# A nanobody against a Phycisphaerales nucleoid-associated protein

The starting design is a 121-residue nanobody that sits across a glycine-rich loop and neighbouring helices of its target, a nucleoid-associated protein from Phycisphaerales. All structures and binding effects described here come from computation rather than measurement.

Target sequence: MFGIKNMGAIASLMGRKDEIKAAAEELGARIAELRIEGQAGGGACRVVVTGKQRVEKVELDPAVCAGLSASEDSRVQAQRLITEATNDALENCQNRIREMVEAEVKRLGLEDLIPAGGGGGLGSIGKLLG

Starting nanobody: QVQLVESGGGLVQAGGSLRLSCAASGFTISDADMAWYRQAPGKEREWVAAISVLINIIRYADSVKGRFTISRDNAKNTVYLQMNSLKPEDTAVYYCNVQLRIEEYGTKHYWGQGTQVTVSA

The two are predicted to dock like this:
Amino acid sequence: MFGIKNMGAIASLMGRKDEIKAAAEELGARIAELRIEGQAGGGACRVVVTGKQRVEKVELDPAVCAGLSASEDSRVQAQRLITEATNDALENCQNRIREMVEAEVKRLGLEDLIPAGGGGGLGSIGKLLG
Amino acid sequence: QVQLVESGGGLVQAGGSLRLSCAASGFTISDADMAWYRQAPGKEREWVAAISVLINIIRYADSVKGRFTISRDNAKNTVYLQMNSLKPEDTAVYYCNVQLRIEEYGTKHYWGQGTQVTVSA
């Protein structure tokens, strides 16, 4: 719910509707192009995810591969490295997207309308403006 | 409280050597995957060397292979980076990194404050 302070900000946004929509579309394209790496085991397992939260690549050092077929303990440890690297990549990607959205909101002067950490920030304002 | 404190940086002539130390507290280095990174002015932080304790491997960036050696002293809870045959291109702030499990399927990276290495021609 917007207060009296936000009513002035909303009126200003109406005059900037095309600018804000273009910024949101450009930001979405930049996010879609992201390729973010995560890792585990000192980089022995590396995973790349896209800005759409999809795994693009999994790279395993030969020692990790050998562990998968060796003893039960080695297999469990190798599997754990793959899991940790995947989650590291996903978290890194989420953090990068949040930073990009927050920076763009700040560049546009929209901090008062969008709570920090809101993932849909510019798109939400676009819907409000119609 | 996890802390990493780097030391051992300084000014050295090309061809010289330095040994960096990373003193760790709040966790046991023998159970942790640790790495060295560096960042030159105006450049992105880049990976240099790493120890993976779970699968017992050591990895180096191509630019430092044969010149740098990562090692550890478990009794002192300290990781080292021995840097030999230093080049002006090695000039950077060197950071220690650890990746620790903080929940069942999640990890977190911790960084030290860094130590400056300057290699003069």
């Amino acid at each position: 719910m917007f207060g009296i302070k936000n009513m002035g900000a909303i009126a200003s946004l109406m005059g900037r509707k095309d600018e804000i929509k273009a910024a949101a579309e450009e930001l979405g394209a930049r996010i879609a192009e992201l390729r973010i790496e995560g890792q585990a085991g000192g980089g022995a397992c590396r995973v790349v995810v896209t800005g759409k939260q999809r795994v693009e690549k999994v790279e395993l050092d030969p020692a990790v591969c050998a562990g998968l077929s060796a003893s039960e303990d080695s297999r469990v440890q190798a599997q754990r490295l793959i899991t940790e690297a995947t989650n590291d990549a996903l978290e890194n990607c989420q953090n990068r997207i949040r930073e990009m959205v927050e920076a763009e909101v700040k560049r546009l002067g929209l901090e008062d309308l969008i709570p920090a950490g809101g993932g849909g920030g510019l798109g939400s304002i676009g819907k409000l403006l119609g | 409280q996890v802390q990493l404190v780097e030391s051992g940086g300084g000014l050295v002539q090309a061809g010289g050597s330095l040994r960096l130390s990373c003193a760790a507290s709040g966790f046991t280095i023998s159970d942790a995957d640790m790495a060295w990174y560096r960042q030159a002015p105006g450049k992105e932080r880049e990976w240099v060397a790493a120890i993976s304790v779970l699968i017992n491997i050591i990895r180096y960036a191509d630019s430092v292979k044969g010149r740098f050696t990562i090692s550890r002293d478990n009794a002192k809870n300290t990781v080292y980076l021995q840097m030999n045959s230093l080049k002006p291109e090695d000039t950077a702030v060197y950071y220690c990194n650890v990746q620790l499990r903080i929940e069942e399927y999640g990890t977190k990276h911790y960084w030290g404050q860094g130590t400056q290495v300057t290699v003069s021609a």

Numbering runs sequentially along each chain, not by an antibody scheme.

The target's Gly41–Gly43 loop meets the nanobody's Asp33 in CDR1 and Ala50, Ser52 and Arg59 in CDR2. The nanobody's Leu54, Ile55 and Ile57 cover a hydrophobic patch of target Ala63, Val64 and Leu81. CDR3 follows the target helix from Arg80 to Asp88, while the nanobody's Tyr37 and Gln99 hydrogen-bond to target Gln39.

## Asp33 to Asn

The predicted grip of the Asp33 to Asn variant loosens sharply. Asp33 lies against target Gly41 and hydrogen-bonds to its backbone, whereas with Asn the nanobody has no reliable placement. The two side chains are similar in size, so the carboxylate may be the better partner for the loop backbone.

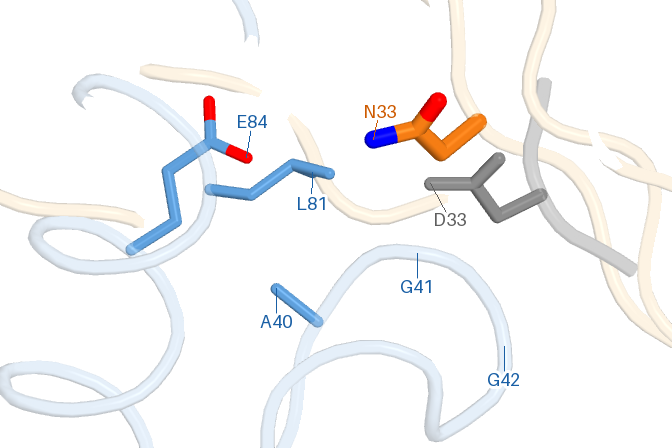
Asp33 to Asn near target Gly41, Gly42 and Glu84, with the old side chain gray, the new one orange and target residues blue. The close-ups each come from a single predicted structure, whose polar contacts are dashed; the text goes by what most predictions agree on, which may be fewer bonds.

## Gly106 to Ile

Gly106 to Ile in CDR3 seems to enhance predicted affinity. Glycine makes no steady target contact, while isoleucine rests against target Asn87. The branched side chain probably buries more surface and may also stiffen the loop. Ile106 is carried forward.

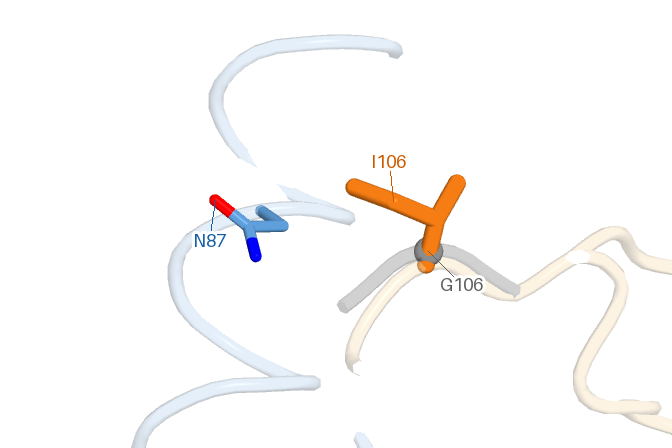
Gly106 to Ile beside target Asn87.

## Arg59 to Gly and Arg101 to Tyr

With Arg59 to Gly and Arg101 to Tyr together, computed affinity is far lower than that of the best design so far. Arg59 forms a salt bridge with target Asp61 and hydrogen-bonds to the backbone of Gly42 and Gly43; Arg101 pairs with target Glu84. Without them, no dependable binding arrangement emerges. Losing both salt bridges is a plausible cause, but the two substitutions cannot be judged separately.

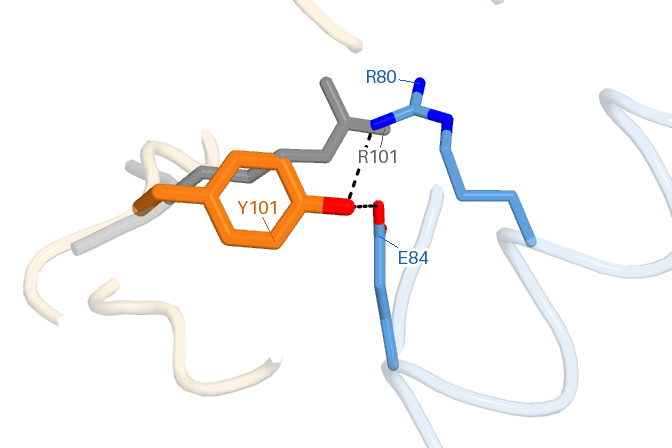
Arg101 to Tyr beside target Arg80 and Glu84.

## Ile55 to Leu

The modelled grip of the Ile55 to Leu variant tightens. In the best design so far, Ile55 touches only target Leu81. Leucine also reaches target Val64, Ser74, Gln77 and Ala78, and its backbone hydrogen-bonds to Gln77. Branching one carbon farther out apparently suits this recess between helices, even though two hydrogen bonds to the glycine loop are lost. Leu55 is kept.

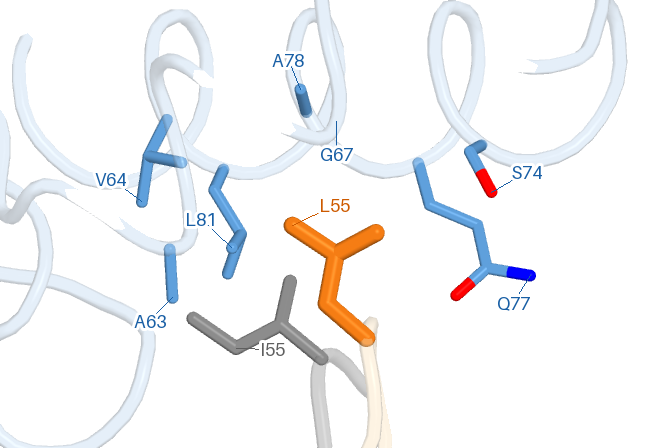
Ile55 to Leu among target Val64, Ser74, Gln77, Ala78 and Leu81.

## Thr107 to Val

Thr107 to Val in CDR3 is predicted to diminish affinity. Both side chains lie against target Glu84, but the hydrogen bonds from Tyr37 to target Gln39 and from His109 to target Asp88 disappear, as does Leu55's contact with target Leu81. Valine is nearly threonine's shape, which suggests that the hydroxyl matters on this acidic surface.

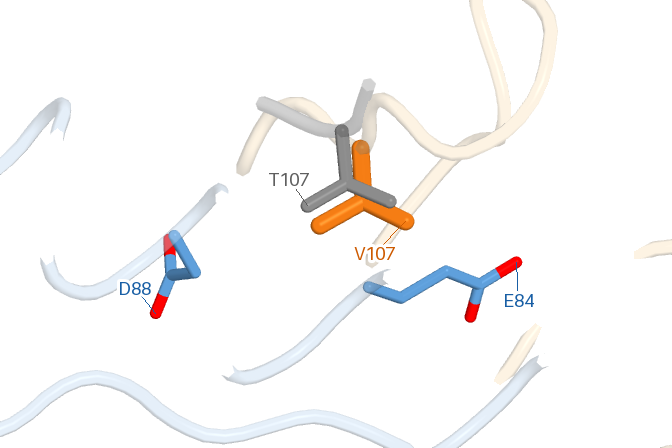
Thr107 to Val near target Glu84 and Asp88.

## Thr107 to Asn

The Thr107 to Asn variant's expected affinity is lower than that of the best design so far. Asparagine trades threonine's close packing against target Glu84 for a hydrogen bond to it. Polarity alone appears insufficient, and the position may need threonine's compact shape as well.

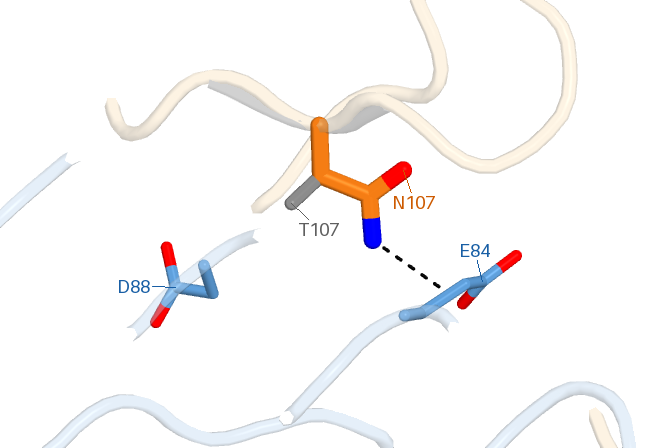
Thr107 to Asn near target Glu84 and Asp88.

## Asn56 to Gly

The computed grip of the Asn56 to Gly variant neither tightens nor loosens appreciably. Neither residue makes steady contact with the target, so this CDR2 side chain seems to contribute little. Asn56 stays.

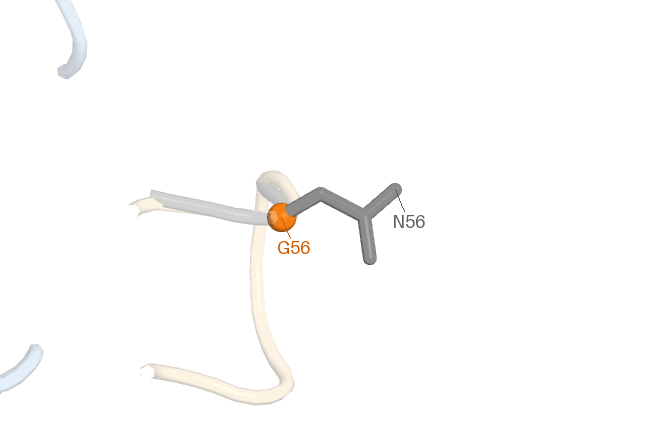
Asn56 to Gly, with no target residue close enough to be drawn.

## Leu54 to His

Leu54 to His seems to leave predicted affinity intact. Leucine touches target Gln77, Arg80 and Leu81, and histidine keeps only Leu81. Meanwhile, Asp33 gains a hydrogen bond to the backbone of target Gly42 and no longer crowds the like-charged target Glu84, which may compensate. Leu54 is retained.

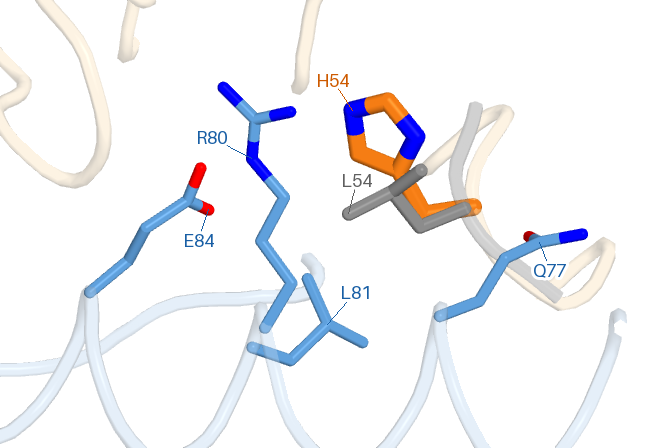
Leu54 to His beside target Gln77, Arg80 and Leu81.

## Leu55 to Asp

For Leu55 to Asp, modelled affinity falls below that of the best design so far. Aspartate keeps none of leucine's contacts, and neighbouring Leu54 lets go of target Gln77 and Arg80. A new salt bridge from framework Glu44 to target Arg96 does not make up the difference. Burying a carboxylate in a largely hydrophobic recess is presumably too costly.

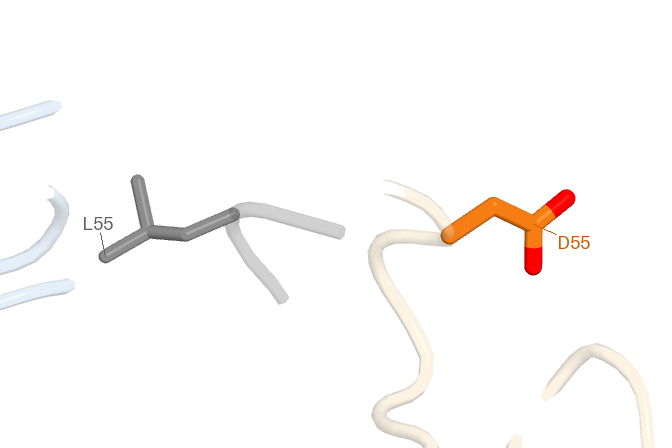
Leu55 to Asp, with the old binder laid onto the new pose and no target residue close enough to be drawn.

## Ala50 to Leu

The predicted grip of the Ala50 to Leu variant loosens greatly. Alanine sits against target Gly42, and leucine touches Gly41 as well. Glycines let a partner come right up to the backbone, so the added contact may really be crowding.

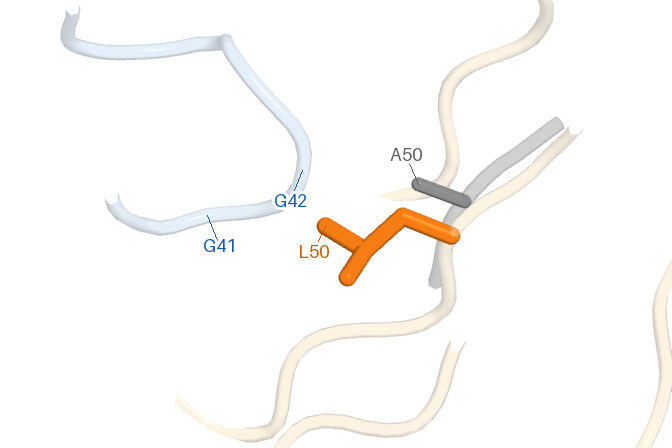
Ala50 to Leu against target Gly41 and Gly42.

## Ser52 to His

Ser52 to His is expected to diminish affinity markedly. Serine lies against target Gly41. Histidine keeps that contact and extends to target Leu81, while Leu54 loses touch with target Arg80 and Leu81. The ring probably wedges into too narrow a gap.

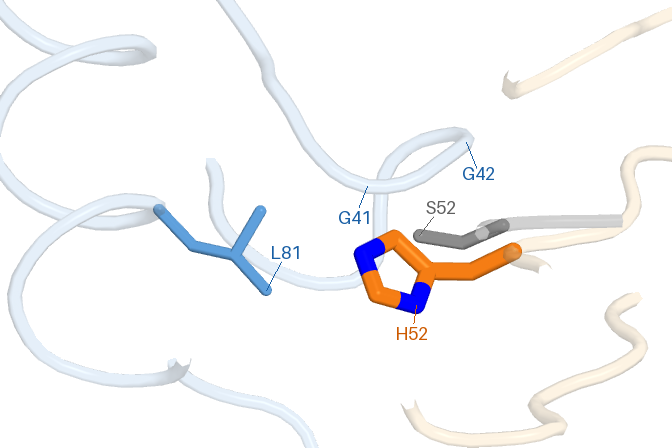
Ser52 to His near target Gly41, Gly42 and Leu81.

## Ser52 to Ile

The Ser52 to Ile variant's computed affinity is much lower than that of the best design so far. Isoleucine still meets target Gly41, but Asp33 loses its hydrogen bond to that glycine, and Leu55 loses its bond to target Gln77 despite a few new contacts elsewhere. Bulk again looks like the problem.

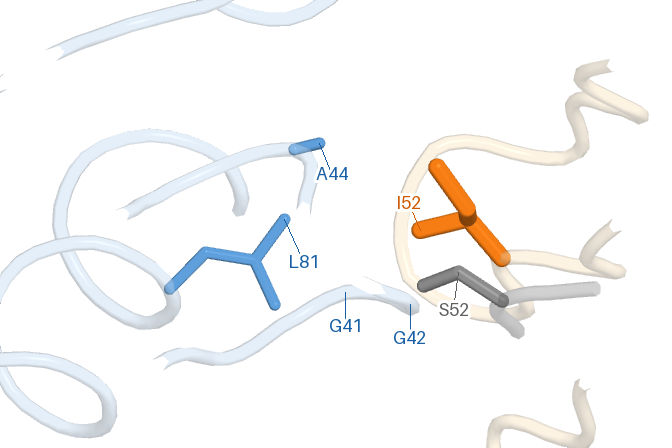
Ser52 to Ile near target Gly41, Gly42, Ala44 and Leu81.

## Met34 to Val and Ser52 to Ala

With Met34 to Val and Ser52 to Ala, the modelled grip tightens. Position 34 in CDR1 has no steady target contact either way, and alanine rests on target Gly41 just as serine does. The contacts do not explain the gain, and neither substitution can be credited alone. Both are carried forward.

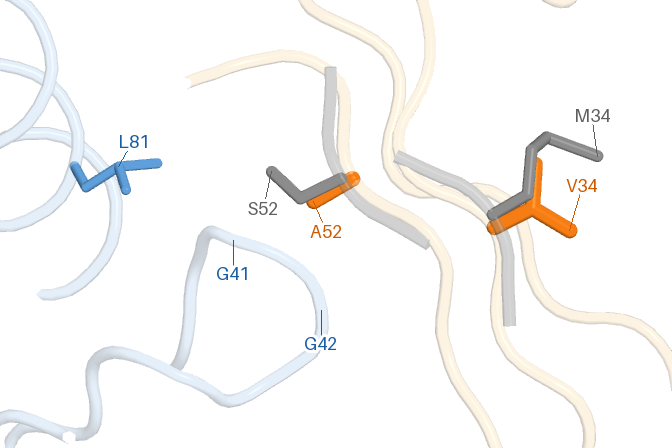
Ser52 to Ala and Met34 to Val, with target Gly41, Gly42 and Leu81.

## Asp33 to Asn and Thr107 to Leu

Asp33 to Asn with Thr107 to Leu seems to diminish predicted affinity. Asn33 touches target Gly41 but lacks aspartate's hydrogen bond, although it removes the like charge near target Glu84. Leu107 keeps the Glu84 contact and adds target Ala40. Elsewhere, Tyr37 loses its bond to target Gln39. Either substitution could be responsible, though this time a plausible complex does form with Asn33.

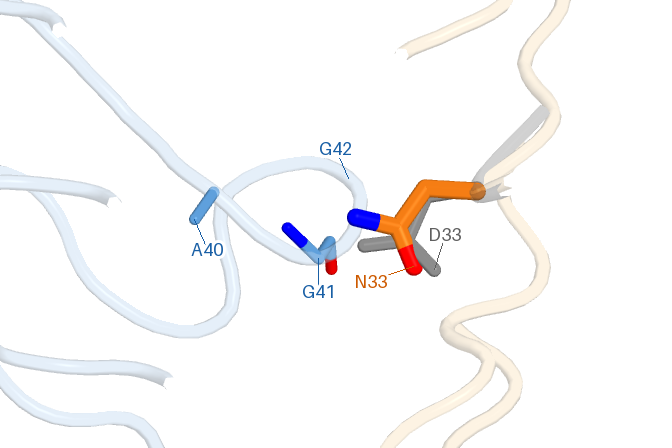
Asp33 to Asn beside target Ala40, Gly41 and Gly42.

## Ala52 to Lys

Predicted affinity for the Ala52 to Lys variant is far below that of the best design so far. Alanine fits against target Gly41, whereas lysine leaves the nanobody without a trustworthy position. A long, charged side chain probably finds no more room here than histidine or isoleucine.

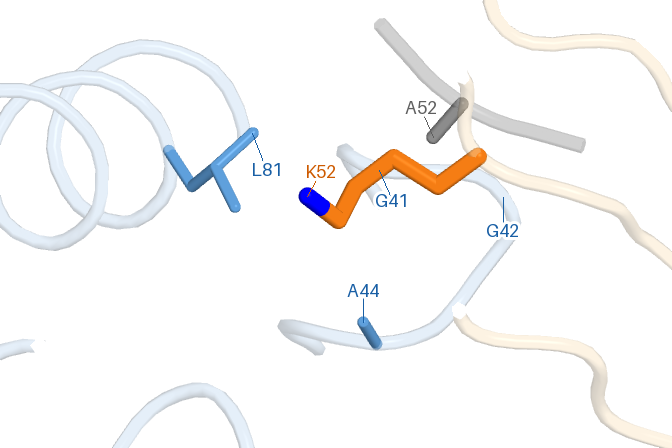
Ala52 to Lys near target Gly41, Gly42, Ala44 and Leu81.

## Thr107 to Met

The expected grip of the Thr107 to Met variant loosens. Methionine lies against target Glu84 as threonine does, so the contacts offer no clear explanation. The result is consistent with a preference for a compact, hydroxyl-bearing residue.

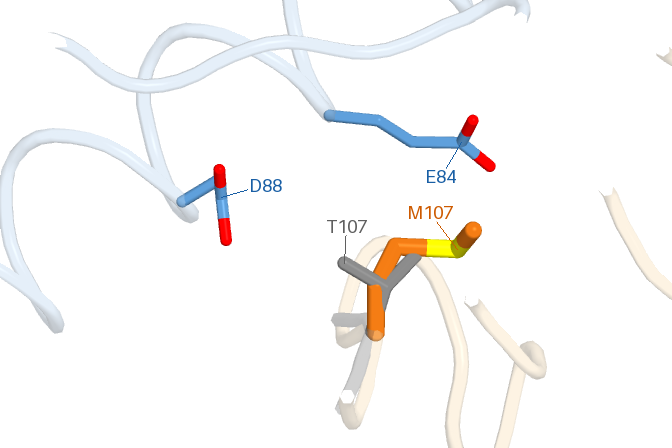
Thr107 to Met near target Glu84 and Asp88.

## The resulting design

The best design overall combines Met34 to Val, Ser52 to Ala, Ile55 to Leu and Gly106 to Ile. Its predicted binding is far stronger than that of the starting nanobody, and its interface is modelled with confidence.

Final nanobody: QVQLVESGGGLVQAGGSLRLSCAASGFTISDADVAWYRQAPGKEREWVAAIAVLLNIIRYADSVKGRFTISRDNAKNTVYLQMNSLKPEDTAVYYCNVQLRIEEYITKHYWGQGTQVTVSA

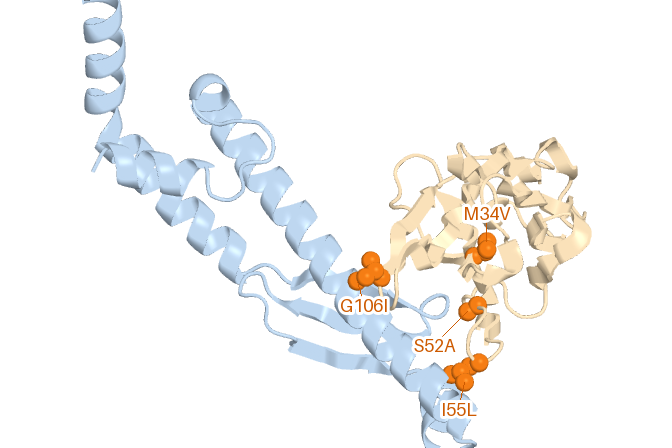
The whole final complex, with the target pale blue, the nanobody pale orange and side chains that differ from the start as orange spheres.

## What this target wants from a binder

Against the target's glycine loop, the predictions favor small side chains: alanine at nanobody position 50 and alanine or serine at 52. Larger residues there are costly even when they add contacts. Position 33 does best with aspartate, which hydrogen-bonds to the loop backbone, rather than asparagine.

Along the target's helices, the predictions favor leucine at nanobody position 55, filling the recess by target Ala78 and Leu81, and disfavor aspartate there. Isoleucine at 106 usefully covers target Asn87. Beside target Glu84, threonine at 107 outperforms both the hydrophobic replacements and asparagine.

The nanobody's Arg59 and Arg101, paired with target Asp61 and Glu84, should not be removed together, though their individual worth is unresolved. Its Tyr37, Gln99 and His109 supply further hydrogen bonds but were never varied. Positions 54 and 56 look more forgiving, accepting histidine and glycine respectively with little predicted change.